The target is a LysR family regulatory protein from Enterobacteriaceae.

Target sequence: MDIRTLRYFVEVVRQQSFTRAAEKLFVTQPTISKMLKNLEDELNCTLLIRDGRKLLLTDTGRVVFERGLAILAEFRQLEAELSDINHLNKGVLRLGIPRWSAC

Starting antibody Fv, numbered sequentially along each chain: VH: QVQLVQSGAEVKKPGASVKVSCKAFGYTPTYYEDHWVRQAPGQGLEWVGWINPNGDYTRYAQKFQGRVTMTRDTSISTAYMELSRLRSDDTAVYYCAREEYPEDEEITSWGQGTMVTVSS VL: DIQMTQSPSSVSASVGDRVTIACQASQYINNNLNWYQQRPGKAPQLLIYAVSKLASGVPSRFSGSGSGTDFTLTINSLQPEDFATYYCQQDDSTPVTFGGGTKLEIK

In silico complex, binder last:
Amino acid sequence: MDIRTLRYFVEVVRQQSFTRAAEKLFVTQPTISKMLKNLEDELNCTLLIRDGRKLLLTDTGRVVFERGLAILAEFRQLEAELSDINHLNKGVLRLGIPRWSAC
Amino acid sequence: QVQLVQSGAEVKKPGASVKVSCKAFGYTPTYYEDHWVRQAPGQGLEWVGWINPNGDYTRYAQKFQGRVTMTRDTSISTAYMELSRLRSDDTAVYYCAREEYPEDEEITSWGQGTMVTVSS
Amino acid sequence: DIQMTQSPSSVSASVGDRVTIACQASQYINNNLNWYQQRPGKAPQLLIYAVSKLASGVPSRFSGSGSGTDFTLTINSLQPEDFATYYCQQDDSTPVTFGGGTKLEIK
């Protein structure tokens, strides 16, 4: 189980659609379906069931969804903090006032 | 391109049980549900229930609760429906149907049907 | 449970005719309405899904319309192969339910 797998699962739940999740994530719907199958096999539990067109979370699925949201948020925060550090190191113009070579 | 092949016709007495099999051949999608639908002679279609991909969740129409059990054996790509305490009004063709997910908002593959006759 | 009421129960028509079949749900089902065609002795085949979308290989003379609770299947310029029984079906929620069927017979 990794960040990509959690992102795929969370998006399916948000969209209530495998097809719309695939479109939003720029992958194929069979890729999403395979990912969900593999995730359920790894966890040895069912995360989603269908009631007609409605996707329902199992109790385990709710835990994975709620914890997945938190994990993804922390991962985005990590990326943002690293980007801020890199931006400050790479993109900061140093306007010095050298004594003589002030341009 | 999945093909669903069901077990042969059955003749049963009232009170008996029947177990119908549905085996998938060809390309099998990774994530799918199996539904069972029946049709009494000269009558319309009636949903019996479904079983989820992992085989650990089922839903049955209320009139079949307590008499039907749906299972699957993924190692041989086969789904089963067992109906117990048979009555004459259970005489019908029983279809398995698979809902596949690539573009899948509907049931897309049907078995050929299994005639179950319940007679005294 | 969502009841599906289909009318008429049968219709006689000639090749080239236009036929309309109605289907009414007992509650709002959004666009979660499918149409099936069943020839005698054969399994049903999907004809239309999501109210109006043609299944693969279905001729354009078939069309579906409607929303919410009221839906219509239209067959323009009937062909000999169109004489069959037609079922509407909701998949908004379980139990999945079907209309009573409309038998289309050659006049």

All structures and effects described here are a model's predictions, plausible but untested by experiment.

## Variant 1: VH Y31W/P102Q

VH Y31W/P102Q is predicted to bind about as well as the starting design, which remains the current lead. Tryptophan reaches target L48, I49, R50 and L55, but gives up the tyrosine's hydrogen bond to target E40. The salt bridge from VH R59 to target D51 also goes, so gains and losses may cancel. VH 102 only grazes the target with either residue.

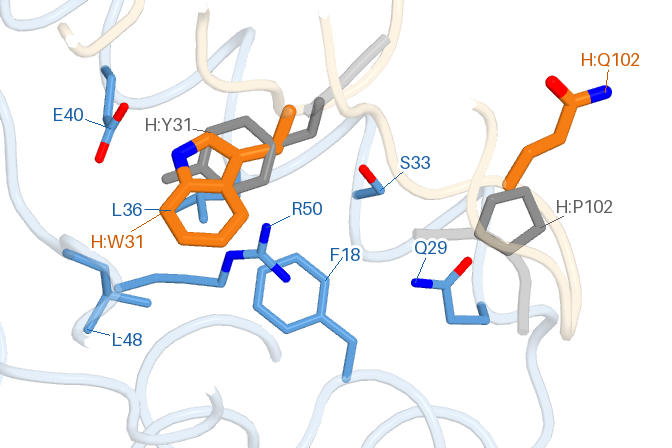
VH Y31W/P102Q near target F18, Q29, L36 and E40, with old side chains in gray, new ones in orange and target residues in blue. Only one of the repeated predictions is pictured each time, with dashes for its possible hydrogen bonds; a bond that most other predictions lack is treated as absent in the text.

## Variant 2: VH P102G/D104G and VL S93V

Combining VH P102G/D104G with VL S93V leaves computed binding essentially unchanged. None of the three original residues has a firm hold on the target, which may explain the tolerance. VH G102 adds a backbone hydrogen bond to target T19, with no net benefit to the variant.

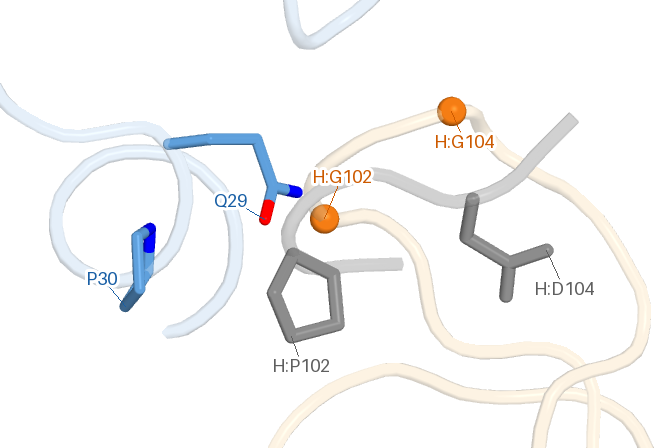
VH P102G/D104G beside target Q29 and P30.

## Variant 3: VH Y101H and VL N32E

The predicted effect of VH Y101H with VL N32E is negative. In the current lead, VH Y101 lies against target R50 and hydrogen-bonds to it, while VL N32 rests on target R53. The smaller histidine may cover R50 less well, but the variant cannot be placed reliably, and either mutation could be responsible.

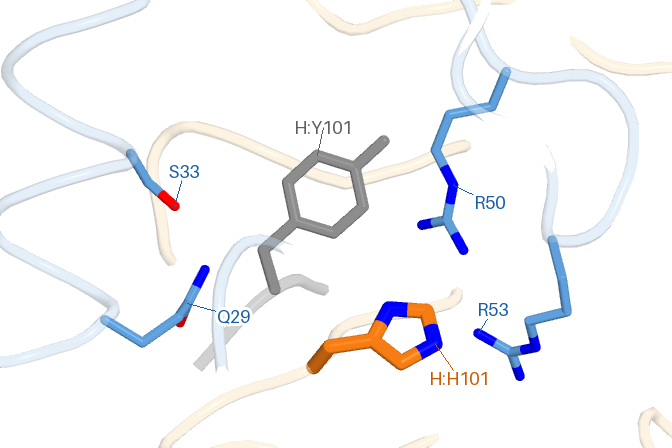
VH Y101H superimposed on the earlier design's pose, with target Q29, S33, R50 and R53.

## Variant 4: VH W50M/R59G

With VH W50M/R59G, computed binding goes down sharply. Glycine removes the side chain that forms a salt bridge with target D51, and methionine replaces a broad ring lightly touching target I49 and R50. That ring may also support neighboring binder residues, though there is no dependable structure of this complex to check.

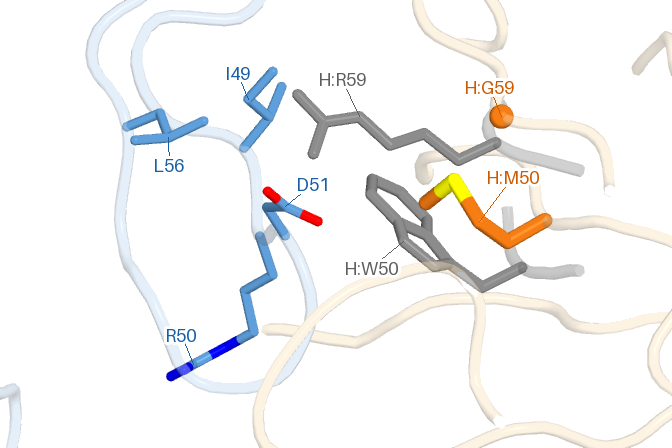
VH W50M/R59G with target I49, R50, D51 and L56.

## Variant 5: VH W50N/Y101Q

VH W50N/Y101Q is predicted to bind worse. Asparagine loses even the tryptophan's light contact with the target. Glutamine still lies against target R50, but the tyrosine's hydrogen bond disappears, as does the salt bridge from VH E33 to the same arginine. Large aromatic rings may suit this strand better than smaller amides.

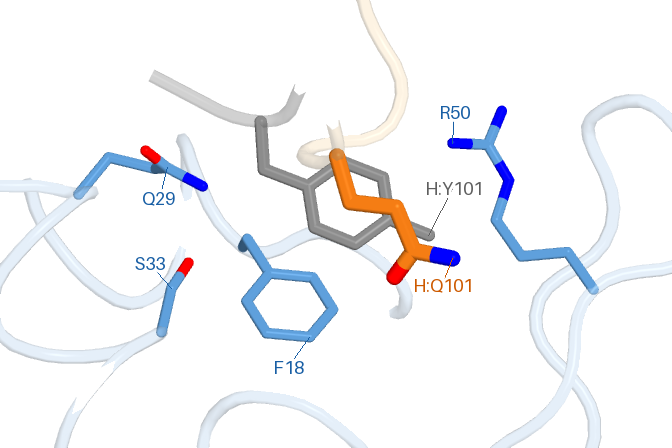
VH Y101Q among target F18, Q29, S33 and R50.

## Variant 6: VH N52E/E99F/P102G

VH N52E/E99F/P102G is computed to be strongly unfavorable, and its binding geometry is uncertain. In the current lead, VH N52 hydrogen-bonds to target T46, and VH E99 forms salt bridges with target R50 and R53, which phenylalanine cannot do. Since VH P102G is tolerated in variant 2, the other two mutations are the likelier causes.

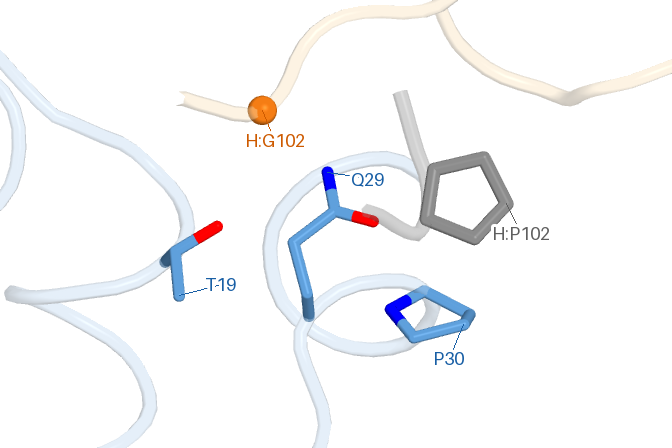
VH P102G overlaid on the earlier design's pose, near target T19, Q29 and P30.

## Variant 7: VH Y31F/D56H/Y57F

VH Y31F/D56H/Y57F is predicted to be very harmful. Before mutation, VH Y31 hydrogen-bonds to target E40, VH D56 to target T46, and VH Y57 covers target T46, I49 and T58. Removing two hydroxyls and a carboxylate may undo this polar network, although the model finds no trustworthy arrangement to confirm it.

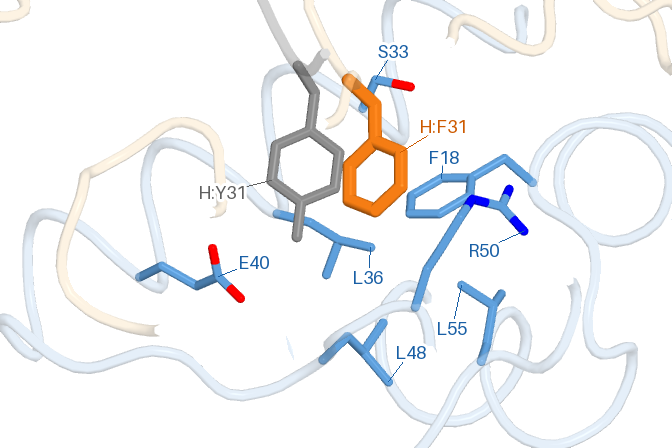
VH Y31F surrounded by target F18, S33, L36 and E40.

## Variant 8: VH P53Y/N54R

VH P53Y/N54R is predicted to bind better and becomes the current lead. Where proline makes no lasting contact, tyrosine leans on target K37 and hydrogen-bonds to E40. Arginine trades the asparagine's bond to target E40 for a salt bridge with D41, a hydrogen bond to N44 and packing against C45 and T46.

The added reach appears to outweigh both the nearby positive charge of target K37 and a lost hydrogen bond between VH N52 and target T46. The two mutations' contributions cannot be separated.

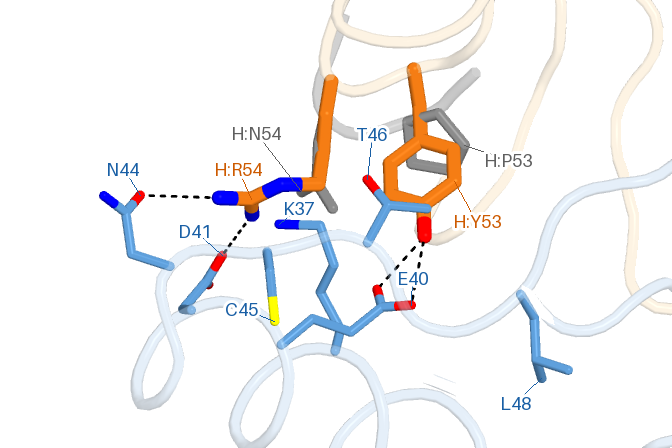
VH P53Y/N54R with target K37, E40, D41, N44 and T46.

## Variant 9: VH R54N/E99F

Computed binding goes down when VH R54N/E99F is applied to the new lead. Asparagine keeps a hydrogen bond to target T46 but loses D41 and N44, while phenylalanine only brushes target R50, the glutamate's former partner. Losing two salt bridges is a plausible explanation.

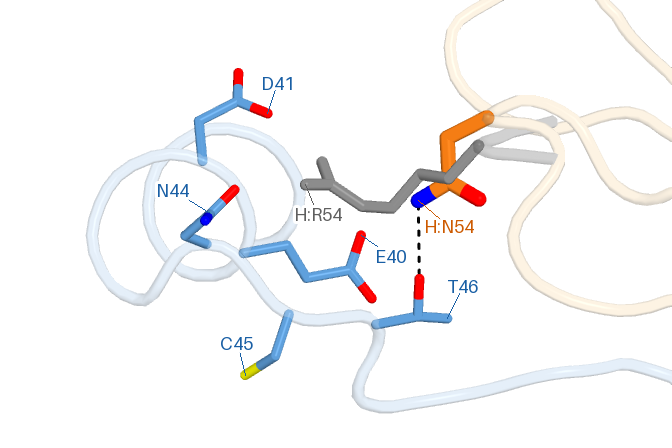
VH R54N beside target E40, D41, N44 and T46.

## Variant 10: VH Y53H/P102Y

VH Y53H/P102Y has a negative predicted effect. Histidine retains the hydrogen bond to target E40 but no longer rests on K37. VH Y102 extends beyond the proline's patch to target L36, K37 and E40, while VH T30 and Y31 lose some of their packing. The new ring may be competing for a surface the binder already covers.

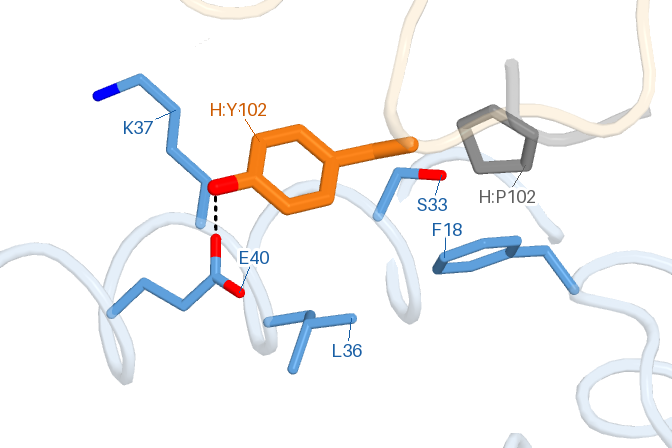
VH P102Y with target F18, S33, L36, K37 and E40, the old binder superimposed on the new pose.

## Variant 11: VH E33Q/Y101F/P102T

VH E33Q/Y101F/P102T is computed to be favorable, and all three mutations join VH P53Y/N54R in the current lead. Glutamine exchanges a salt bridge with target R50 for a hydrogen bond to its backbone. Phenylalanine stays against R50 and contacts target L55 in place of F18. Threonine preserves the proline's packing on target F18 and S33 and adds hydrogen bonds to Q29.

Elsewhere, VH N52 regains its bond to target T46, while a few other hydrogen bonds drop out. A better overall fit seems likely, but no single mutation can take the credit.

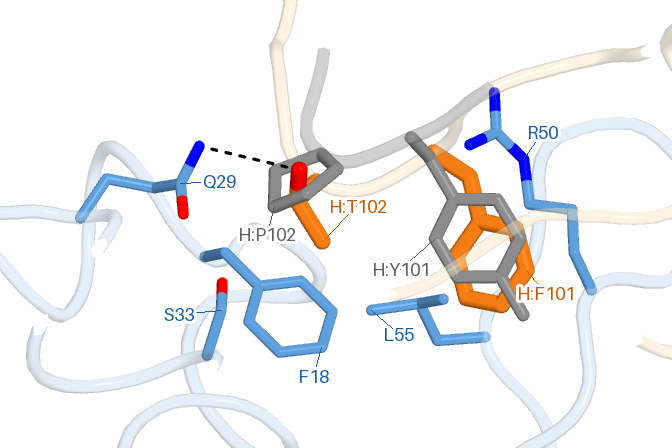
VH Y101F/P102T among target F18, Q29, S33, R50 and L55.

## Variant 12: VH R54G/Y57S/T102V

VH R54G/Y57S/T102V is predicted to bind far worse than the current lead. Glycine gives up the arginine's bonds to target D41 and N44, and serine scarcely reaches the target I49 and T58 surface that tyrosine covers. Valine still packs against target F18 but loses the hydrogen bonds to Q29. Stripping two large side chains from CDR-H2 probably accounts for much of the drop.

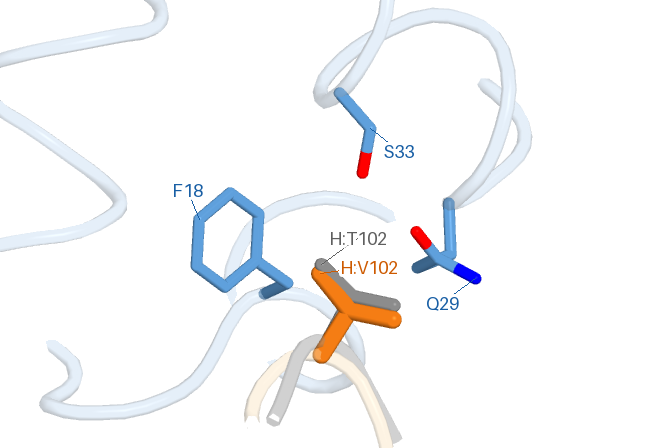
VH T102V next to target F18, Q29 and S33.

## Variant 13: VH E103D and VL D91S

VH E103D with VL D91S is predicted to be harmless but no improvement, so the current lead stands. VH 103 stays at the fringe of the interface. VL S91 loses the aspartate's salt bridge to target R53 but keeps the backbone hydrogen bond, and VL D92 adds another, which may compensate. Salt bridges from VH E99 and E106 also vanish without a clear net cost.

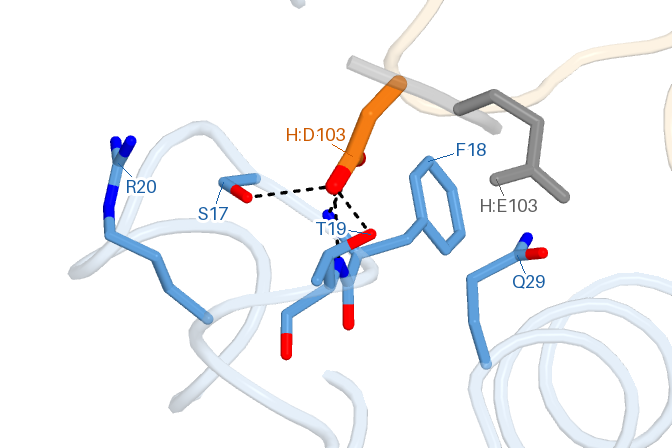
VH E103D near target S17, T19, R20 and Q29.

## Variant 14: VH T30L/E99D

The predicted effect of VH T30L/E99D is neutral, and neither mutation is kept. Leucine contacts target S33 and K34 where threonine contacts S33 and K37. Aspartate maintains the salt bridge with target R50, suggesting that either acid can serve here.

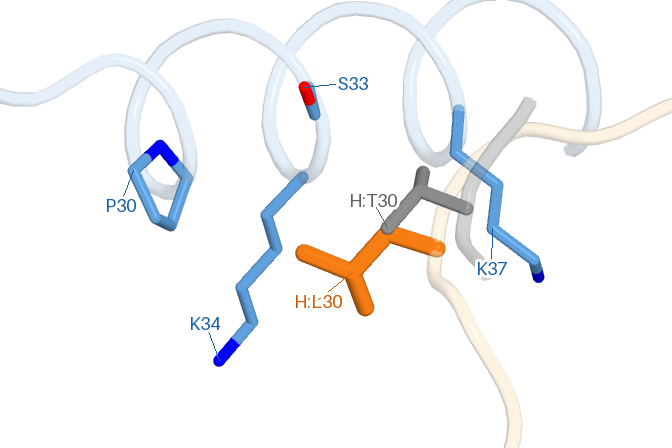
VH T30L alongside target P30, S33, K34 and K37.

## Variant 15: VH F101D and VL D92P

Pairing VH F101D with VL D92P is computed to be highly unfavorable. An aspartate might seem a natural partner for target R50, yet it leaves the ring's place on R50 and L55 and hydrogen-bonds to target Q29 and S33. VH T102 loses its own bonds to Q29. The missing aromatic packing is a likely cause, although VL P92 could also strain its loop despite gaining a backbone hydrogen bond with target R53.

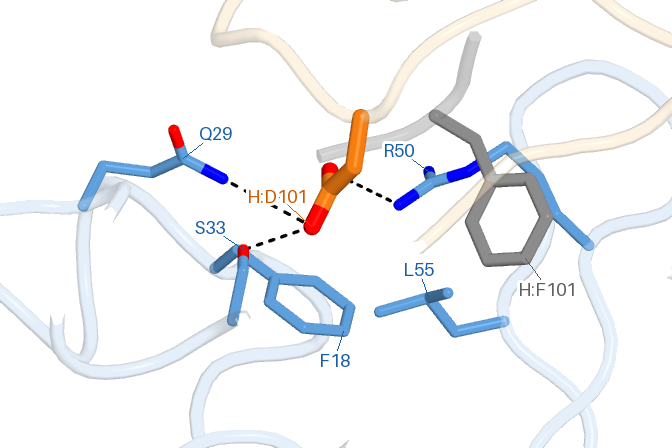
VH F101D with target Q29, S33, R50 and L55.

## Variant 16: VH T102G/E103L

Computed binding holds about level with VH T102G/E103L, leaving the current lead in place. Glycine loses the threonine's packing and its hydrogen bonds to target Q29, and leucine remains as peripheral as the glutamate. New contacts from VH Y31, R54 and R59 may make up the difference, or the threonine's bonds may simply contribute little.

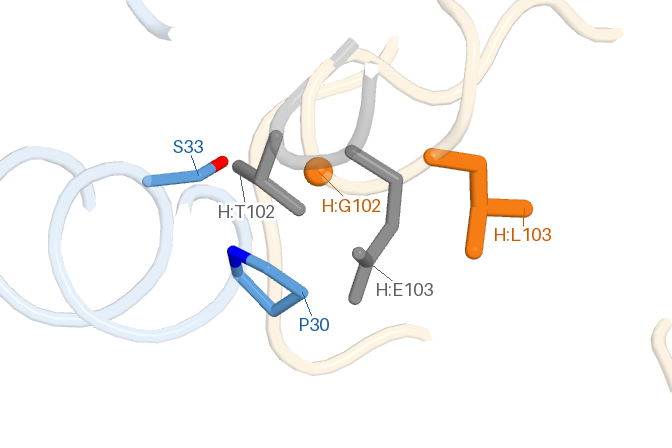
VH T102G/E103L near target P30 and S33, with the old binder overlaid on the new pose.

## The final design

The best design overall is variant 11, carrying VH E33Q/P53Y/N54R/Y101F/P102T and an unchanged VL. It is predicted to bind far better than the starting antibody, with a confidently modelled interface.

Final sequence: VH: QVQLVQSGAEVKKPGASVKVSCKAFGYTPTYYQDHWVRQAPGQGLEWVGWINYRGDYTRYAQKFQGRVTMTRDTSISTAYMELSRLRSDDTAVYYCAREEFTEDEEITSWGQGTMVTVSS VL: DIQMTQSPSSVSASVGDRVTIACQASQYINNNLNWYQQRPGKAPQLLIYAVSKLASGVPSRFSGSGSGTDFTLTINSLQPEDFATYYCQQDDSTPVTFGGGTKLEIK

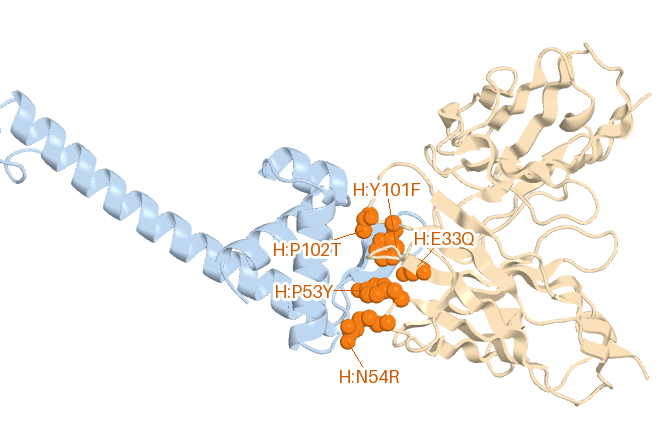
The whole final complex, with the target in pale blue, the binder in pale orange and side chains that differ from the start as orange spheres.

## What this target wants

Along the target helix from S33 to D41, the predictions favor side chains that both pack and make polar bonds. Tyrosines at VH 31 and 53 reach target E40, and an arginine at VH 54 reaches target D41 and the following loop. Beside them, the short polar VH N52 and D56 hold target T46.

Around target I49 and R50, they favor large aromatics at VH 50, 57 and 101, supported by glutamine at VH 33 and an acid at VH 99. VH E106 and VL N32, D91 and T94 meet target D51 and R53, though the charge at VL 91 appears dispensable. VH 30, 102 and 103 allow some variety.

Because every variant combines mutations, the warnings are inferences. The predictions argue against replacing those three aromatics with smaller side chains, shortening VH R54 or R59, and putting phenylalanine at VH 99 or tyrosine at VH 102. They favor extending onto uncovered target surface while preserving the packing already there.